# Nanobody substitutions against a phage CI repressor domain protein

The target was a bacteriophage CI repressor helix-turn-helix domain-containing protein from Pseudomonas.

Target sequence: MSTNLLSPVLTRLKLLMGCETDAELSRALAISPQTLSSWKVRDSIPYSICIAIARQHACSLDWLLLGEPVQHRNADKDDWERDMLERLRTLSADDRQAVLLLIQDKQRIQQLEQQLSALAKHLPDTISR

Starting nanobody, numbered sequentially along the chain: EVQLVESGGGLVQAGGSLRLSCAASGSISDDSTKRWYRQAPGKQRELVASINSKGKAGYVDSVKGRFTISRDNAENTLYLQMNSLKPEDTAVYYCWDGEVTSPSLSYWGQGTQVTVSS

Co-folded model of the target and the binder:
């Protein structure tokens, strides 16, 4: 049974950063060797660093964290948006307004959930993050 | 100013081979890391292969054993040998050259189309 979630992530980070050793990787990531060692001891994935690296180096976060091939992220933005606009154009004005109200309700629920999470402070995992 | 220019793309049958080249115009540090990326229609750009200044190559799992990245520092040229090509390898291929700790100082090529027919 695999209990080492970090090791594949470190391998992919070394690939991106052109590093062979942990010492080289810690320098490339601008972290102390003790921080890297702590991750290994705890089997802890440095999610915030992985997010930053994925953005800076034009790679998929899913690949970096999971090793998965790239996928459509929430559908292709242009294709999804075009499809949504075409569907809305076929609706009556009253039906479009009903859809707008549903969108507004969902957005308010998301905002209230964010406010609740911020007040709780001890809930580390939000799906939206 | 540095410009990267890819070449060697084209149409090839499944199972075939292509060799991509990326020539740099201008002065590029020998200490830089070089990479190949690809982007298929409707998908995010993805890393394919990377090679560091010491010549250590790395590959994503989907291309291991089929693709080989290499660099010729004397000619300022990066290569990607692609063997056993599959239709899912169809994409625009981009070369990248840069400092991994300062990626804003990196360069991208314009891309070369690779199409693999079944």
């Amino acid at each position: 049974m695999s209990t080492n979630l970090l090791s594949p992530v470190l391998t992919r980070l070394k690939l991106l950063m052109g590093c062979e050793t942990d010492a080289e990787l810690s320098r490339a990531l601008a972290i102390s060797p003790q921080t890297l060692s702590s991750w290994k001891v705890r089997d802890s994935i440095p999610y915030s660093i992985c997010i930053a690296i994925a953005r800076q180096h034009a790679c998929s976060l899913d690949w970096l964290l999971l090793g998965e091939p790239v996928q459509h992220r929430n559908a292709d933005k242009d294709d999804w948006e075009r499809d949504m606009l075409e569907r809305l154009r076929t609706l009556s004005a009253d039906d479009r307004q009903a859809v707008l109200l549903l969108i507004q309700d969902k957005q308010r629920i998301q905002q209230l959930e964010q406010q609740l999470s911020a007040l709780a402070k001890h809930l580390p995992d939000t799906i939206s993050r | 100013e540095v410009q990267l220019v890819e070449s060697g793309g084209g149409l090839v049958q499944a199972g075939g081979s292509l060799r991509l080249s990326c020539a740099a115009s201008g002065s590029i540090s020998d200490d830089s890391t070089k990479r190949w990326y690809r982007q298929a229609p409707g998908k995010q750009r993805e890393l394919v292969a990377s090679i560091n200044s010491k010549g250590k190559a790395g590959y994503v799992d989907s291309v291991k054993g089929r693709f080989t990245i290499s660099r010729d520092n004397a000619e300022n040229t990066l290569y990607l040998q692609m063997n056993s090509l599959k239709p899912e390898d169809t994409a625009v291929y981009y070369c990248w050259d840069g400092e991994v700790t300062s990626p804003s100082l990196s360069y991208w090529g314009q891309g070369t189309q690779v199409t693999v027919s079944s």

All structures and binding outcomes described here were computed, and none was measured.

## Trial 1: R35G

The binder's R35, in CDR1, lay against the target's L16 and H57, hydrogen bonding to the backbone of the first and also to the second. With glycine in its place, predicted affinity fell sharply relative to the starting design, which served as the reference. The variant could not be placed on the target with confidence. Glycine has no side chain, so the likely cause was the loss of both the packing and the hydrogen bonds.

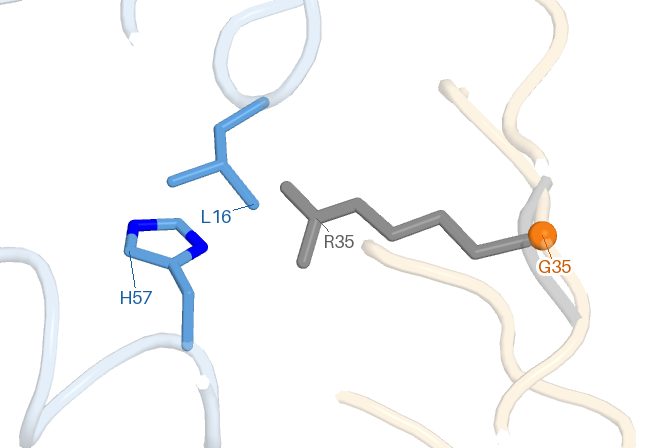
R35G laid onto the earlier pose, with the old side chain in gray, the new residue in orange and the target's L16 and H57 in blue. Only one of the repeated predictions is pictured each time, with dashes for its possible hydrogen bonds; the discussion ignores those that don't recur across predictions.

## Trial 2: K54D

In CDR2, K54 formed a salt bridge with E24 on a target helix. The aspartate variant underperformed the reference in silico and was set aside. Its binding mode was uncertain, but giving up a positive charge beside a glutamate plausibly explained the decline.

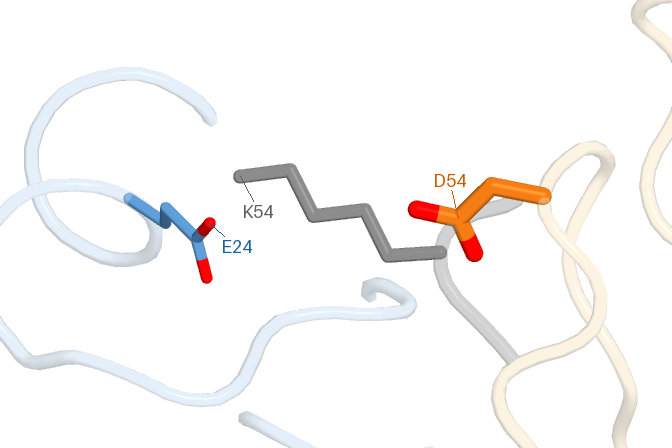
K54D with the target's E24.

## Trial 3: Y59H

Y59, also in CDR2, only grazed the target's L15. Predicted affinity rose when it became histidine, and this variant became the reference. H59 made the same marginal contact, so the contacts did not explain the gain.

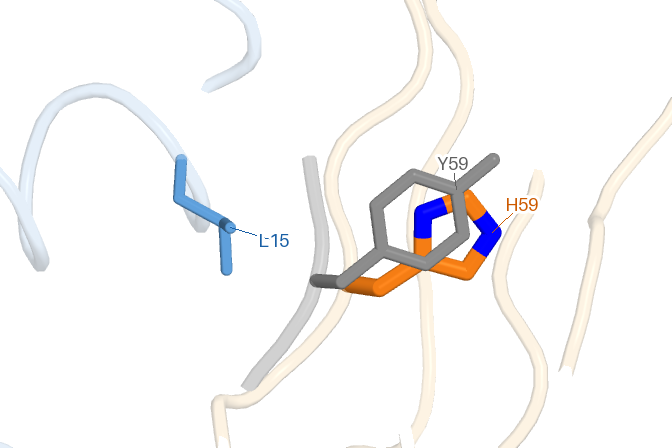
Y59H with the target's L15.

## Trial 4: N52L

The CDR2 residue N52 hydrogen bonded to the backbone of G18, in a target loop. Leucine here underperformed by a wide margin in silico, leaving the reference unchanged. No reliable complex emerged. Leucine is close to asparagine in size but cannot hydrogen bond through its side chain, which suggested that this stretch of target backbone needed a suitably placed polar partner.

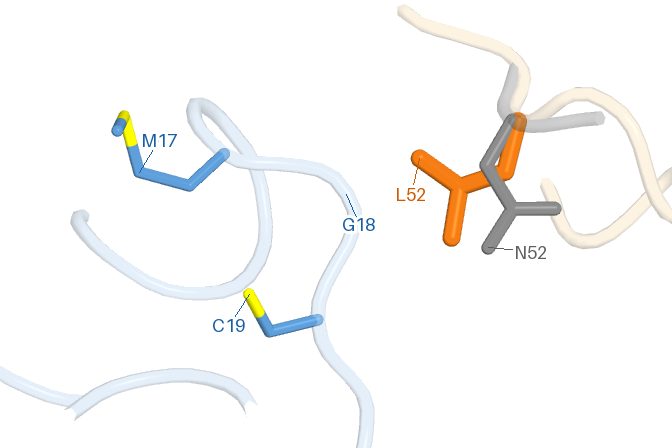
N52L laid onto the earlier pose, with the target's M17, G18 and C19.

## Trial 5: K54E

This substitution replaced the binder lysine that paired with the target's E24 by glutamate. Predicted affinity fell, and the lysine stayed. In the model, E54 sat close to E24, putting like charges where there had been a salt bridge. As with aspartate, the lost attraction was a likely cause, perhaps compounded by repulsion.

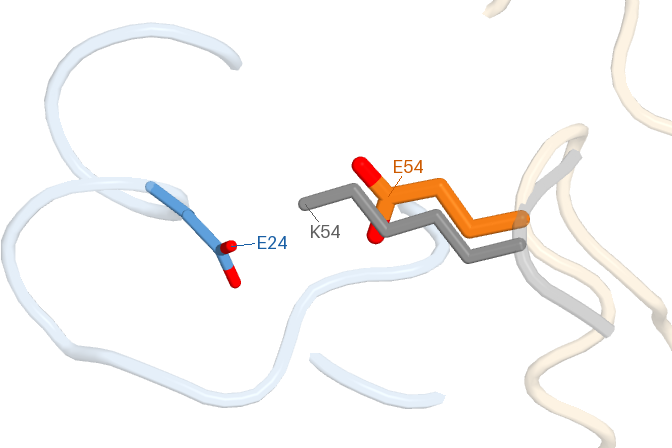
K54E with the target's E24.

## Trial 6: R35V

Valine was tried in place of R35, which hydrogen bonded to the target's L16 backbone and H57 and also rested against that histidine. The result was a steep fall in predicted affinity, and the reference stood. The variant had no dependable pose. Valine restores some of the bulk that glycine lacks, but it is short and nonpolar, and presumably could not supply the arginine's hydrogen bonds.

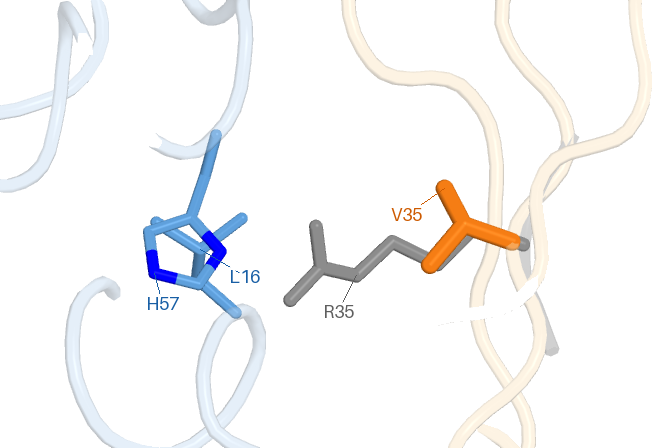
R35V laid onto the earlier pose, with the target's L16 and H57.

## Trial 7: A57G

The binder's A57, in CDR2, had no persistent contact with the target. Changed to glycine, it gave a design that greatly outperformed the reference in silico and took its place, carrying Y59H along.

G57 made no lasting contact either, but its neighbours gained some. The binder's S50 now lay against the target's L15 and hydrogen bonded to its backbone, while N52 settled against the target's G18. Glycine allows backbone conformations that are unfavorable for alanine, so it may have let CDR2 seat more closely.

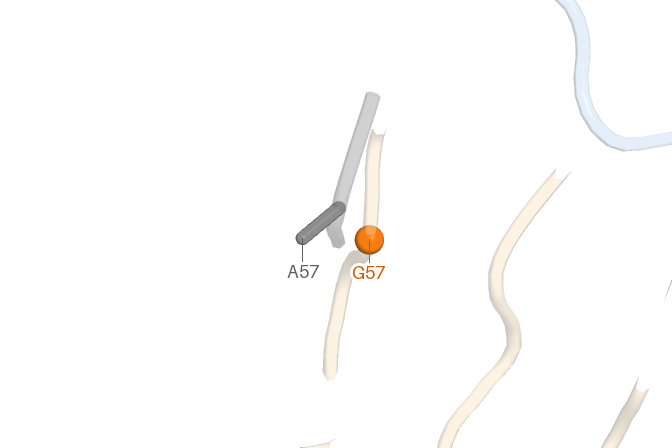
A57G, with no target residue near enough to be drawn.

## Trial 8: R35W

Tryptophan was next at position 35, where the binder's arginine packed and hydrogen bonded against the target's L16 and H57. It underperformed badly in silico and was not kept. Again the complex could not be modelled with confidence. Since a large aromatic fared poorly just as glycine and valine had, the site seemed to depend on arginine's particular combination of reach, flexibility and hydrogen bond donors.

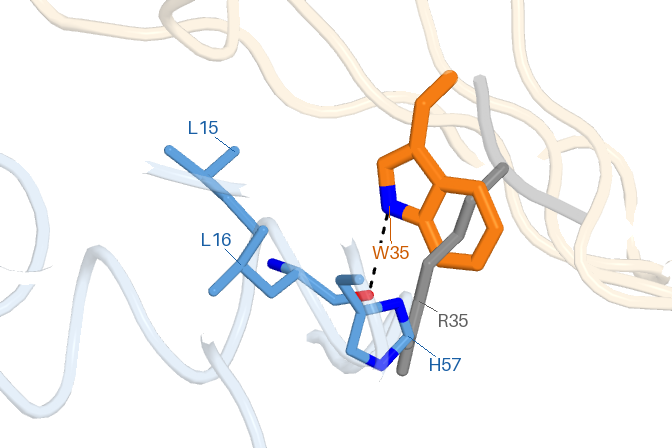
R35W with the target's L15, L16 and H57.

## Trial 9: N52Y

In the reference, N52 both touched the target's G18 and hydrogen bonded to its backbone. Predicted affinity dropped steeply with tyrosine, so asparagine was retained.

The binder shifted on the target. Y52 made a backbone-to-backbone hydrogen bond with G18 and spread across the target's G18, C19, E24, R27 and A28, while the binder's T33 gained packing and a backbone hydrogen bond at M17. Elsewhere, the binder's K43, L47 and S50 lost their packing against V70, W63 and L15, respectively. The ring apparently found room only by displacing the binder, and its new contacts did not seem to compensate.

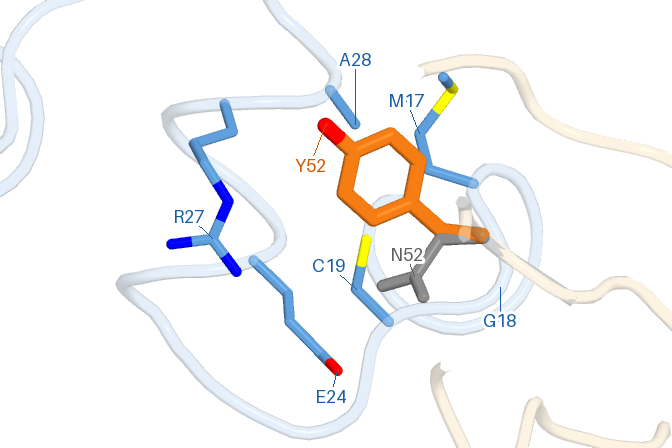
N52Y with the old binder laid onto the new pose, showing the target's M17, G18, C19, E24, R27 and A28.

## Trial 10: S50F

S50, in CDR2, sat against the target's L15 and hydrogen bonded to its backbone. The phenylalanine variant strongly underperformed in silico and was discarded. It yielded no trustworthy pose. A nearby leucine might seem to invite a hydrophobic partner, but phenylalanine removed the hydroxyl and was probably too large for a place where the chains approached closely.

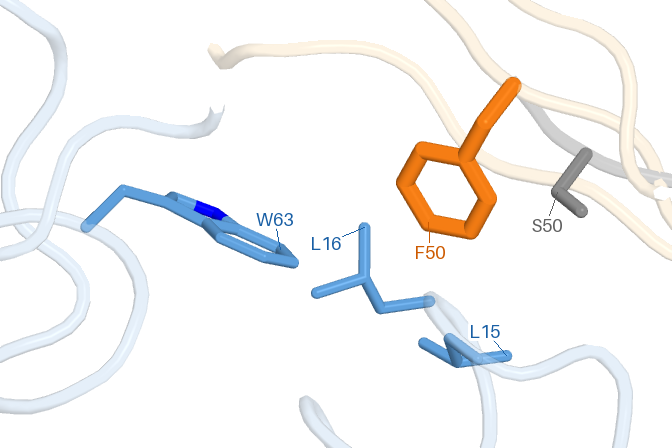
S50F with the target's L15, L16 and W63.

## Trial 11: K54T

Threonine offered a neutral replacement for K54, the binder's salt bridge partner for the target's E24. Predicted affinity declined, and the reference was unchanged. T54 had no consistent contact with the target. Because a neutral residue lost ground as both acidic ones had, repulsion alone could not account for the series, and the lysine's attraction itself appeared to matter.

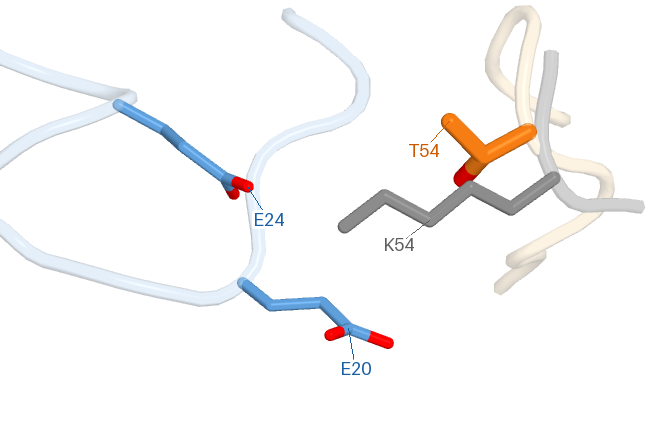
K54T with the target's E20 and E24.

## Trial 12: K56Y

The CDR2 residue K56 leaned against E20, in a target loop. With tyrosine there, predicted affinity was essentially unchanged, and the substitution was not carried forward. Y56 leaned on the same glutamate, and the binder's K43 picked up a contact with the target's Q71. Position 56 thus seemed to provide packing that did not require a positive charge.

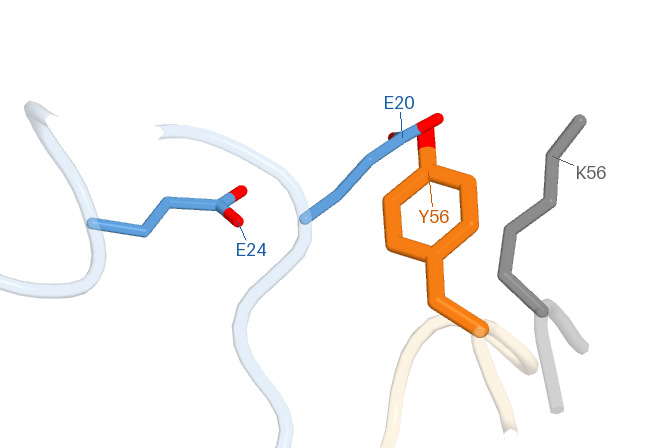
K56Y with the target's E20 and E24.

## Trial 13: T33V

T33, in CDR1, did not steadily touch the target in the reference. The valine variant outperformed that design in silico and became the new reference, retaining A57G and Y59H.

V33 brushed the target's L16, M17 and G18. In CDR3, V100 gained a contact with the target's H57 while P103 lost one. Valine has nearly the shape of threonine, with a methyl in place of the hydroxyl, so it may have suited the nonpolar surroundings without needing more room. The contacts were light, however, and this explanation remained tentative.

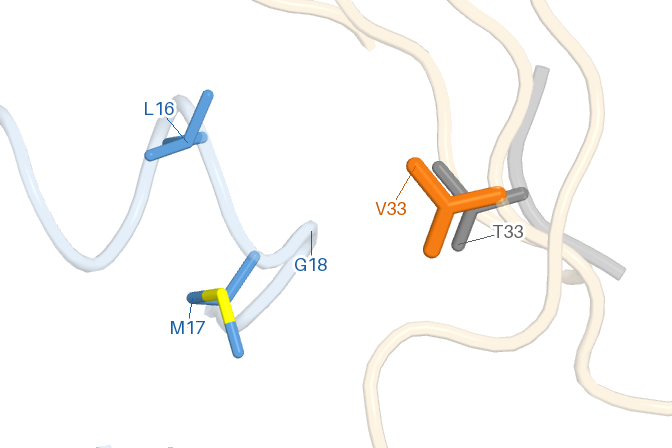
T33V with the target's L16, M17 and G18.

## Trial 14: G58H

The binder's G58, in CDR2, made only glancing contact with the target's L15. Introducing histidine caused a large fall in predicted affinity, and glycine was kept. H58 lay against L15 and hydrogen bonded to the target's E20, but a salt bridge that the binder's K54 made with E20 in the current reference disappeared. The added side chain may have crowded CDR2 or restricted its backbone, at a cost greater than its own contacts were worth.

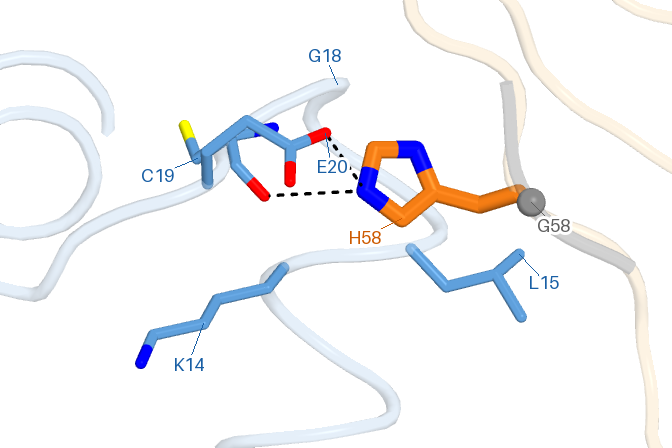
G58H with the target's K14, L15, G18, C19 and E20.

## Trial 15: V33I

Isoleucine added one carbon to V33, which lightly touched the target's L16, M17 and G18. It underperformed in silico, so valine remained. I33 packed more definitely against M17, yet the binder's N52 lost a hydrogen bond to the target's E20, and T101 in CDR3 lost contact with A28. Even this small addition seemed enough to disturb the neighbouring loops.

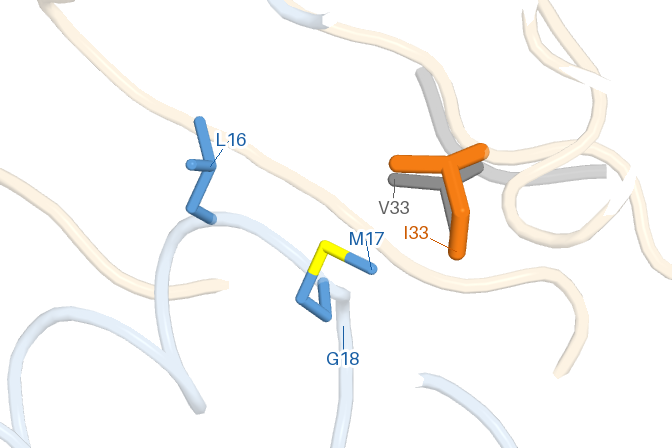
V33I with the target's L16, M17 and G18.

## Trial 16: V33W

Tryptophan was then placed at the same CDR1 position, where valine skimmed the target from L16 to G18. Predicted affinity fell a long way, and the reference held. No convincing pose was found. Taken with isoleucine, this suggested a tight space in which the penalty grew with size beyond valine.

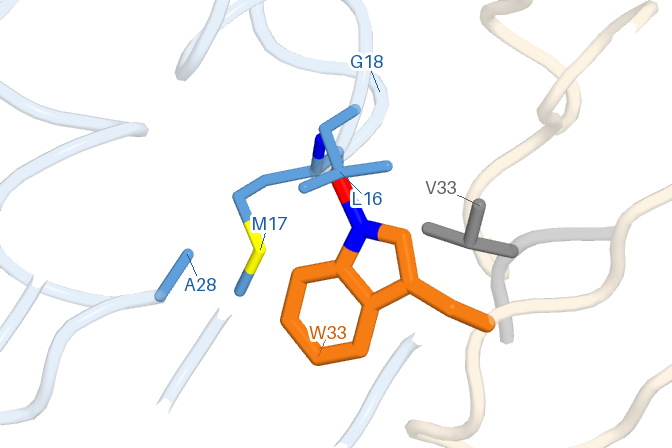
V33W with the target's L16, M17, G18 and A28.

## Trial 17: G58D

Aspartate replaced G58, the binder glycine just within reach of the target's L15. This variant underperformed markedly in silico and was dropped. Its placement on the target was uncertain. A carboxylate beside leucine could be unfavorable, but histidine had also fared poorly, so the simpler inference was that the position needed glycine's small size or backbone freedom.

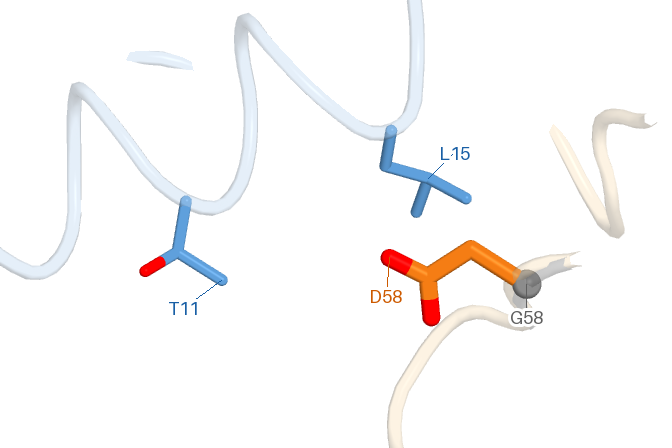
G58D laid onto the earlier pose, with the target's T11 and L15.

## Trial 18: N52T

Threonine was substituted for N52, which in the current reference rested on the target's G18 and hydrogen bonded to both its backbone and E20. A large fall in predicted affinity followed, and the reference was retained.

T52 still touched G18 but made neither hydrogen bond. The binder's K54 also lost its salt bridges to E20 and E24, and its framework residue E46 lost contact with the target's V70. Polarity alone was evidently insufficient. Together with leucine and tyrosine, this pointed to the length and geometry of the asparagine amide as what held this part of CDR2 in position.

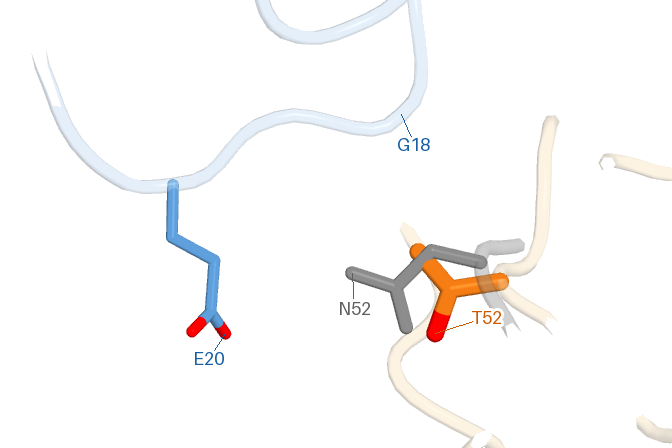
N52T with the target's G18 and E20.

## The final design and what the target favors

The best design combined T33V, A57G and Y59H. It far outperformed the starting nanobody in silico, and its interface was predicted with confidence.

Final sequence: EVQLVESGGGLVQAGGSLRLSCAASGSISDDSVKRWYRQAPGKQRELVASINSKGKGGHVDSVKGRFTISRDNAENTLYLQMNSLKPEDTAVYYCWDGEVTSPSLSYWGQGTQVTVSS

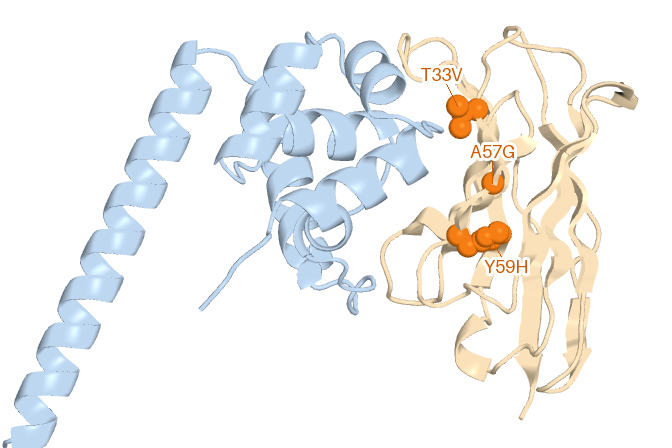
The whole final complex, with the target in pale blue, the binder in pale orange and the side chains that differ from the start as orange spheres.

The predictions favored a binder that hydrogen bonded to the target's backbone from L15 to G18. Binder residues S50, R35 and N52 did this at L15, L16 and G18, respectively, with R35 also engaging H57 and N52 reaching E20. Every replacement tried at these positions lowered predicted affinity sharply, which argued for keeping a small hydroxyl at 50, a long hydrogen bond donor at 35 and an amide at 52. The target's acidic E20 and E24 favored lysine at binder position 54 over acidic residues or threonine, whereas position 56 accepted lysine or tyrosine.

Around this core, the binder's framework residues L47 and V60 covered the target's W63, with L47 also against L15 and L16. The binder's Y37 hydrogen bonded to the H57 backbone and joined W108 against A58, while K43, Q44 and E46 met V70. From CDR3, V100 lay on the target's M17 and H57, T101 on A28 and P103 on Q56. None of these binder positions was varied, so their preferences remained untested.

Near the core, the predictions favored compact residues on the binder: valine at 33, glycine at 57 and 58 and, for reasons the contacts did not reveal, histidine over tyrosine at 59. The main thing to avoid was extra bulk at 33, 50, 52 or 58, where larger side chains either left the pose uncertain or gained local contacts while others were lost.